Q: What surface of the target does this binder cover?

A: A patch where a helix lies beside strands on a UPF0033 domain-containing protein from the Terrabacteria group. All structures and outcomes here are inferred from computed predictions, not measured.

Q: The target sequence is: MKKIDVSGKDCPVPLLTLQKTLGDCLDGEEIELTFTCPEAVETLPNYCDQNHLQITNFEQHDNGAWTISIQK

The starting 80-residue minibinder is: SIQAIINRHKGRNGADYAMYGAIVEYRYERDRSAGLSREETMRRIRRLIREKKRRMLSQIAPEDRRDADRFFDEVLRLLQ

In silico complex, binder last:
Amino acid sequence: MKKIDVSGKDCPVPLLTLQKTLGDCLDGEEIELTFTCPEAVETLPNYCDQNHLQITNFEQHDNGAWTISIQK
Amino acid sequence: SIQAIINRHKGRNGADYAMYGAIVEYRYERDRSAGLSREETMRRIRRLIREKKRRMLSQIAPEDRRDADRFFDEVLRLLQ
């Protein structure tokens, strides 16, 4: 599992970070990505759908950040 | 709140509810901030929900479909 926190970064940083991290992942490895850019709420799931990555969790935190969990 | 609706519908589809709830909330805020009227925004939200619901229902277990349908109805009632 890889845990990445890009809170405070503007879009498209969350998407670019996911793409880079996937290059370092083993098949079946899970990524946990925390972000605060509101647009990424839509762009990250769209990317996962287009690239056949399974979203295994999605949650919003009290501080307004989101965490998306993705399996390679 | 949308979070309260998400919490009432948890279970094996809880991540989907959290995701779709967040997407709907994002689109609502984006359109209102862009200057669209409440009425125009709601027309777009109903279209978005119709699309996302169709997709979700095609992917989940048949016995979960009624709960998912109620989730989206509750979200719509909240925003209207």

How do they meet?

A: Mostly through the binder's second helix. Its Ala15 rests on target Asn57, while Ala18, Met19 and Ala22 gather around target Phe58. Binder Met19 also meets target Pro45, Ile23 meets target Val41, and Tyr26 covers target Pro38, Glu39 and Glu42. Binder Arg27 and, from the third helix, Arg55 form salt bridges with target Glu42 and Asp49, respectively.

Q: Call the best design so far the parent. Any binding benefit from M19Y+A22S+E29R?

A: None; it's a large predicted liability. No reliable pose emerges. Binder positions 19 and 22 both face target Phe58, so added bulk or polarity may spoil that fit, but the three swaps can't be separated.

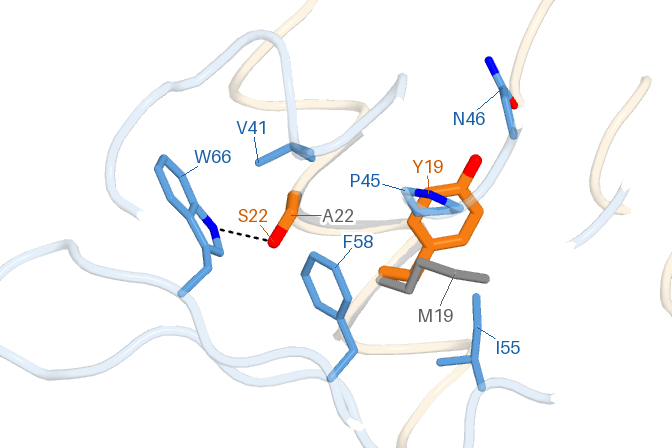
M19Y+A22S near target Val41, Pro45 and Phe58, with old side chains gray, new ones orange and target residues blue. In every panel, a dashed line is a polar contact in that particular model; the text follows the consensus of the predictions, so the two can differ.

Q: Would you keep R27Q+K52R or drop it?

A: Drop it; predicted binding suffers badly. Neutral Gln27 loses the salt bridge to target Glu42. Binder Arg30 picks up that glutamate and Arg52 bonds with target Asn46 and Asp49, but these gains apparently don't compensate.

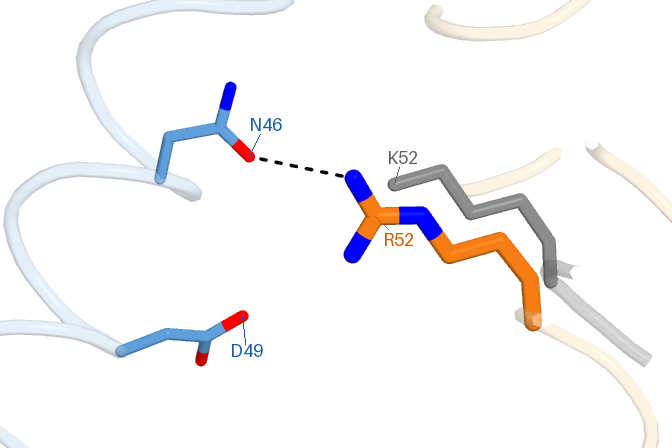
K52R beside target Asn46 and Asp49.

Q: Predict the effect of A15S+D69E on complex formation.

A: It's predicted to be disfavoured. Binder Ser15 adds a hydrogen bond to target Asn57, but Ala18 loses its contact with target Phe58, possibly a poor trade. Binder position 69 stays off the interface.

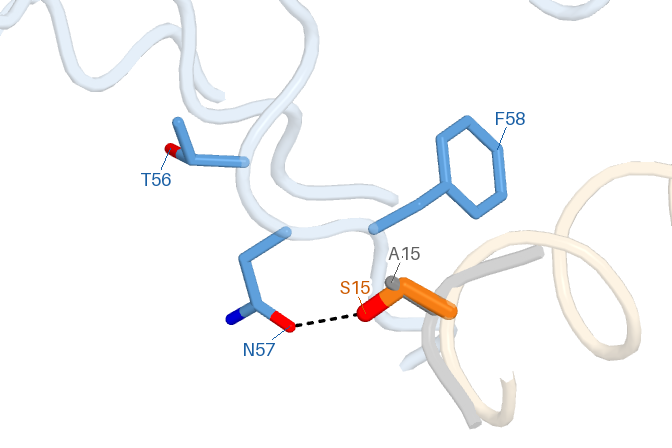
A15S beside target Thr56, Asn57 and Phe58.

Q: Would you expect A18T to help the binder engage?

A: Yes, it should help, and this design becomes the parent. Threonine keeps alanine's contact with target Phe58, and binder Ala22 now reaches target Val41. The slightly larger side chain may seat the helix more snugly.

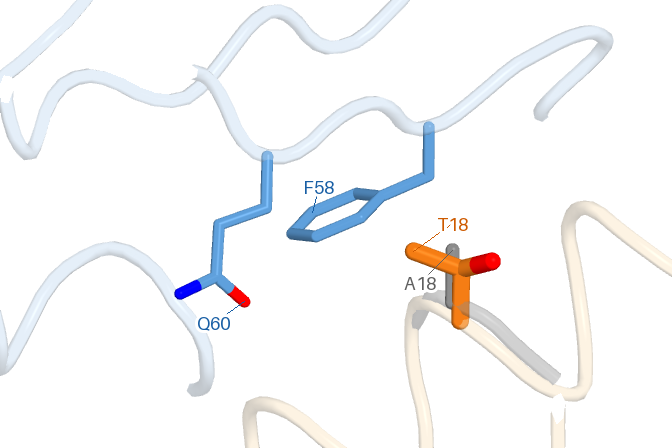
A18T beside target Phe58 and Gln60.

Q: Any benefit from I23F+E25N?

A: None; it's a predicted liability. Binder position 23 moves from target Val41 to Glu42, a less natural partner for a hydrophobic ring, and binder Arg27 stops packing there. Position 25 also loses a glancing contact with target Gln60.

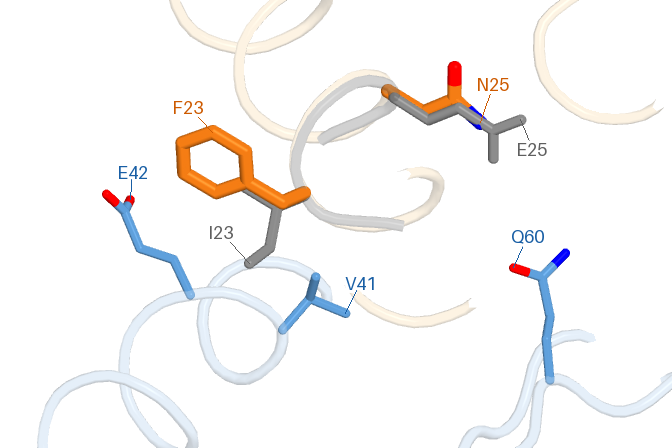
I23F+E25N near target Val41, Glu42 and Gln60.

Q: Keep or drop S33A?

A: Drop it; modelled binding suffers. Neither side chain has a lasting target contact. Binder Arg27 loses its packing against target Glu42, though the contacts don't show why.

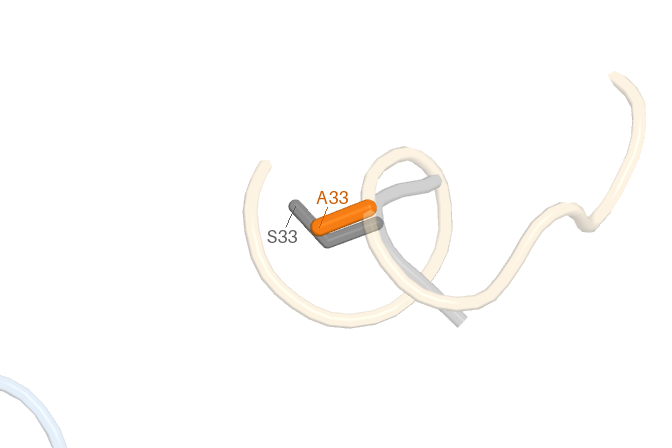
S33A, with no target residue close enough to draw.

Q: What does M19N+I23L do to complex formation?

A: It's predicted to be strongly disfavoured, with no dependable pose. The parent's Met19 and Ile23 cover target Pro45, Phe58 and Val41. Short, polar asparagine probably suits that greasy patch poorly, and leucine's different branching may contribute.

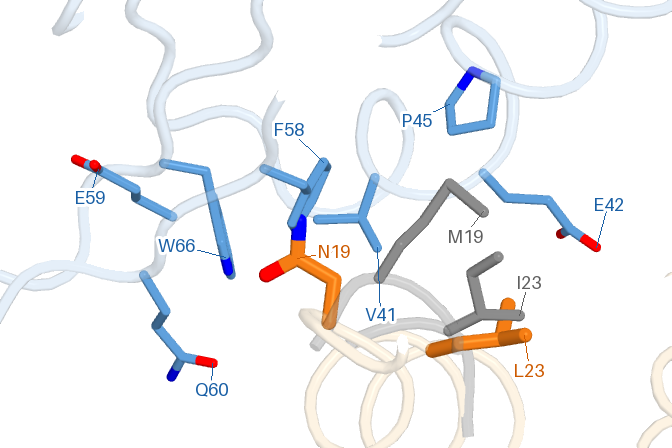
M19N+I23L laid onto the parent's pose, near target Val41, Pro45 and Phe58.

Q: Should R30Y help engagement?

A: No, it's expected to hinder it severely, leaving the binder's placement uncertain. Binder Arg30 only grazes target Glu42, so its positive charge near that acidic helix may matter more than direct contact.

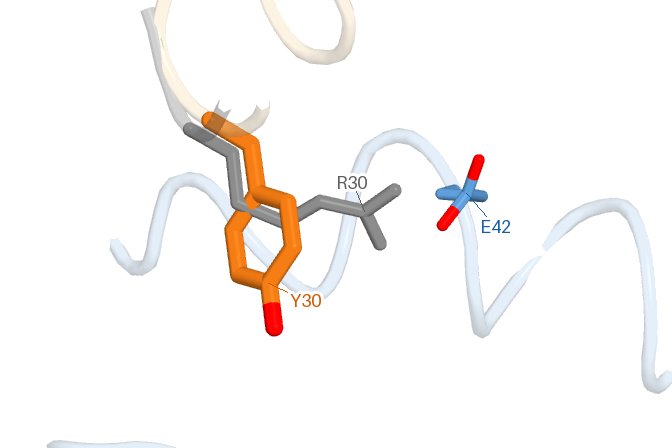
R30Y beside target Glu42.

Q: Any binding benefit from S33A+P62E+L76V?

A: Yes, a predicted benefit, making this the parent. None of these positions holds a target contact before or after. Binder Thr18 gains target Glu59, while Ala22 loses target Val41. Since S33A alone does harm, the two fourth-helix swaps presumably contribute, perhaps through the binder's fold.

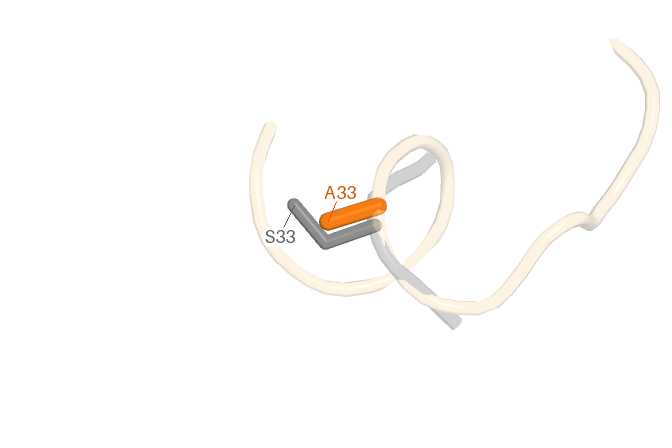
S33A, with no target residue within drawing range.

Q: Would you keep Y26L?

A: No; predicted binding falls sharply. Tyrosine spans target Pro38, Glu39 and Glu42, whereas leucine turns to target Val41 and Trp66. Binder Ala22 and Arg27 also lose packing contacts. A broad ring with a polar tip seems better suited to this partly charged stretch.

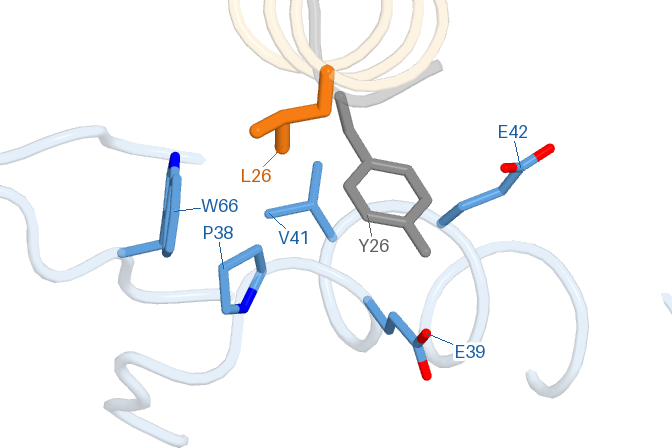
Y26L among target Pro38, Glu39, Val41, Glu42 and Trp66.

Q: Predict the outcome of A15D.

A: Complex formation is predicted to be heavily disfavoured, and no convincing pose remains. Alanine sits against target Asn57, where aspartate may be too large, or repelled by the generally acidic surface.

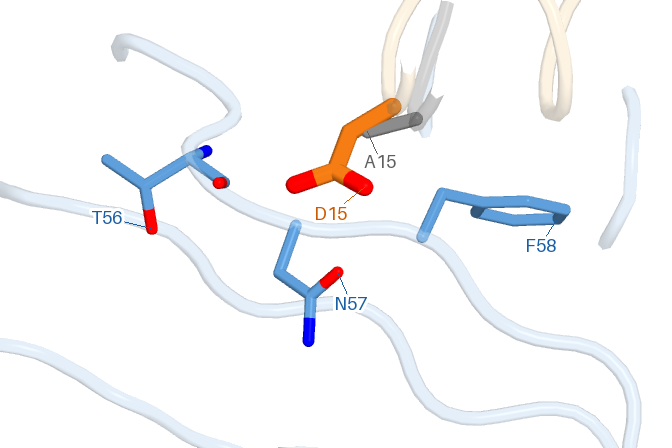
A15D near target Thr56, Asn57 and Phe58.

Q: Would you expect M19F to help?

A: No, it should greatly hinder engagement; the prediction can't place the binder reliably. In this parent, Met19 fits among target Pro45, Ile55 and Phe58. Phenylalanine is also hydrophobic, so methionine's slim, flexible shape is probably what counts.

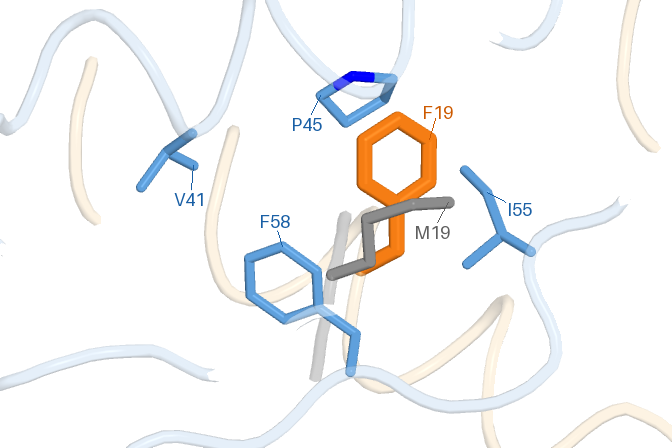
M19F among target Val41, Pro45, Ile55 and Phe58.

Q: Is anything gained from E29R+R46E+K52Y?

A: No, it's a major predicted liability. Binder Lys52's faint touch on target Asn46 disappears, none of the new side chains holds a contact, and binder Ile23 gains target Glu42. These small shifts don't explain so large a drop.

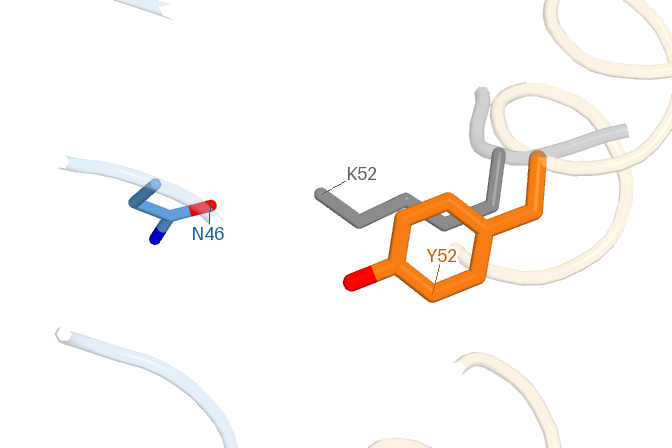
K52Y near target Asn46.

Q: Keep or drop A15T+M19I+R27E?

A: Drop it; computed binding suffers greatly, with no trustworthy pose. Glutamate replaces the arginine paired with target Glu42, inviting repulsion, while branched side chains may crowd target Asn57 and Phe58. Any of the three could be responsible.

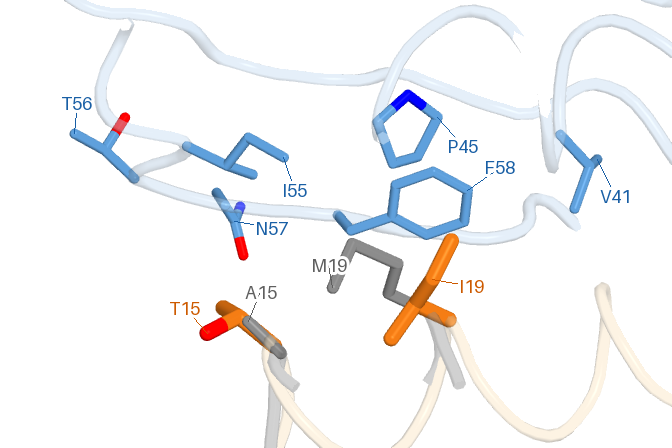
A15T+M19I laid onto the parent's pose, near target Pro45, Ile55, Asn57 and Phe58.

Q: How does M19Y alone affect complex formation?

A: It's predicted to be strongly disfavoured. Methionine's contacts with target Pro45, Ile55 and Phe58 give way to an unresolved pose. As with phenylalanine, a rigid ring seems not to fit.

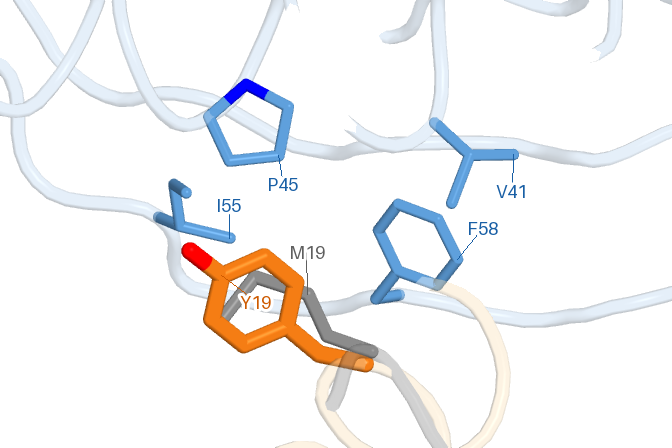
M19Y among target Val41, Pro45, Ile55 and Phe58.

Q: Might T18F+M19Y+R27H help the binder engage?

A: No, engagement should be far poorer, and no clear pose emerges. M19Y is damaging by itself, so the cost of a ring against target Phe58 and Glu59, or a mostly neutral histidine opposite target Glu42, is unknown.

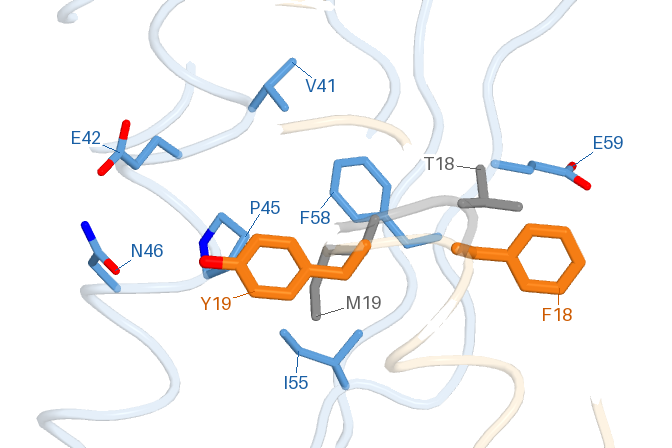
T18F+M19Y near target Pro45, Ile55, Phe58 and Glu59.

Q: Any binding benefit from I6V+D16L?

A: Yes, a predicted benefit, and both swaps carry forward. Neither position, in the first and second helices respectively, steadily touches the target before or after, but binder Lys52 now hydrogen-bonds to target Asn46. Shedding a negative charge may suit this acidic site, though neither swap is isolated.

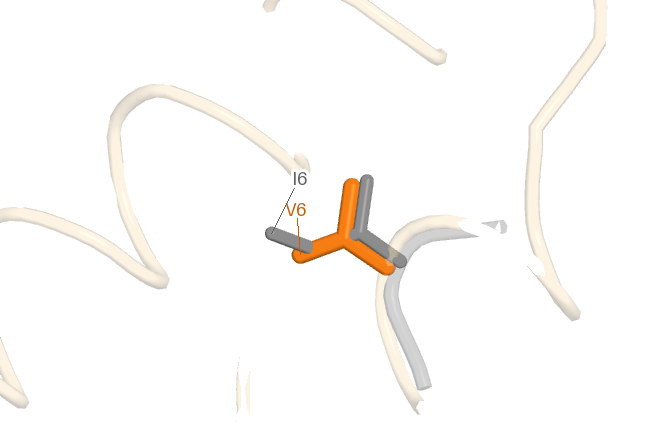
I6V, with no target residue near enough to draw.

Q: Which design is best overall?

A: The one carrying I6V+D16L+A18T+S33A+P62E+L76V, predicted to bind far better than the start, with a confidently modelled interface. Its sequence is: SIQAIVNRHKGRNGALYTMYGAIVEYRYERDRAAGLSREETMRRIRRLIREKKRRMLSQIAEEDRRDADRFFDEVVRLLQ

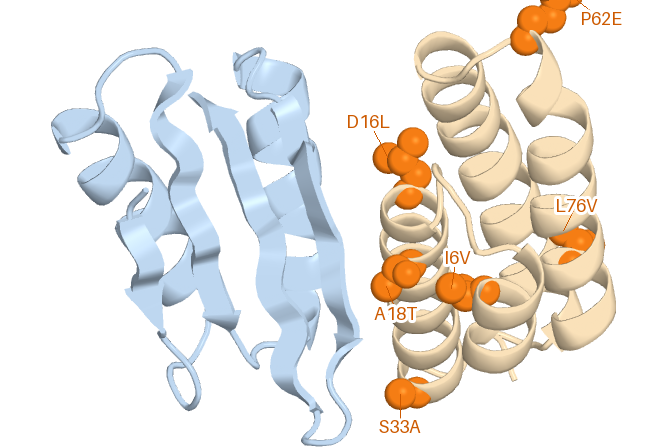
The final complex, with the target pale blue, the binder pale orange and side chains that differ from the start as orange spheres.

Q: So what does this target want from a binder?

A: The predictions favour a helix with a closely fitted hydrophobic centre: flexible Met19 against target Pro45, Ile55 and Phe58, and Ile23 against target Val41 and Pro45. Flanking these are small Ala15 at target Asn57, modestly sized Thr18 at target Phe58 and Glu59, and aromatic Tyr26 across target Pro38, Glu39 and Glu42. Positive side chains line the rim, with binder Arg27, Lys52 and Arg55 meeting target Glu42, Asn46 and Asp49, respectively, and binder Arg30 is worth retaining too.

They disfavour rings at binder position 19, aspartate at 15, leucine at 26, and designs that give up those positive charges. Swaps away from the interface can help, but their effect may depend on what accompanies them.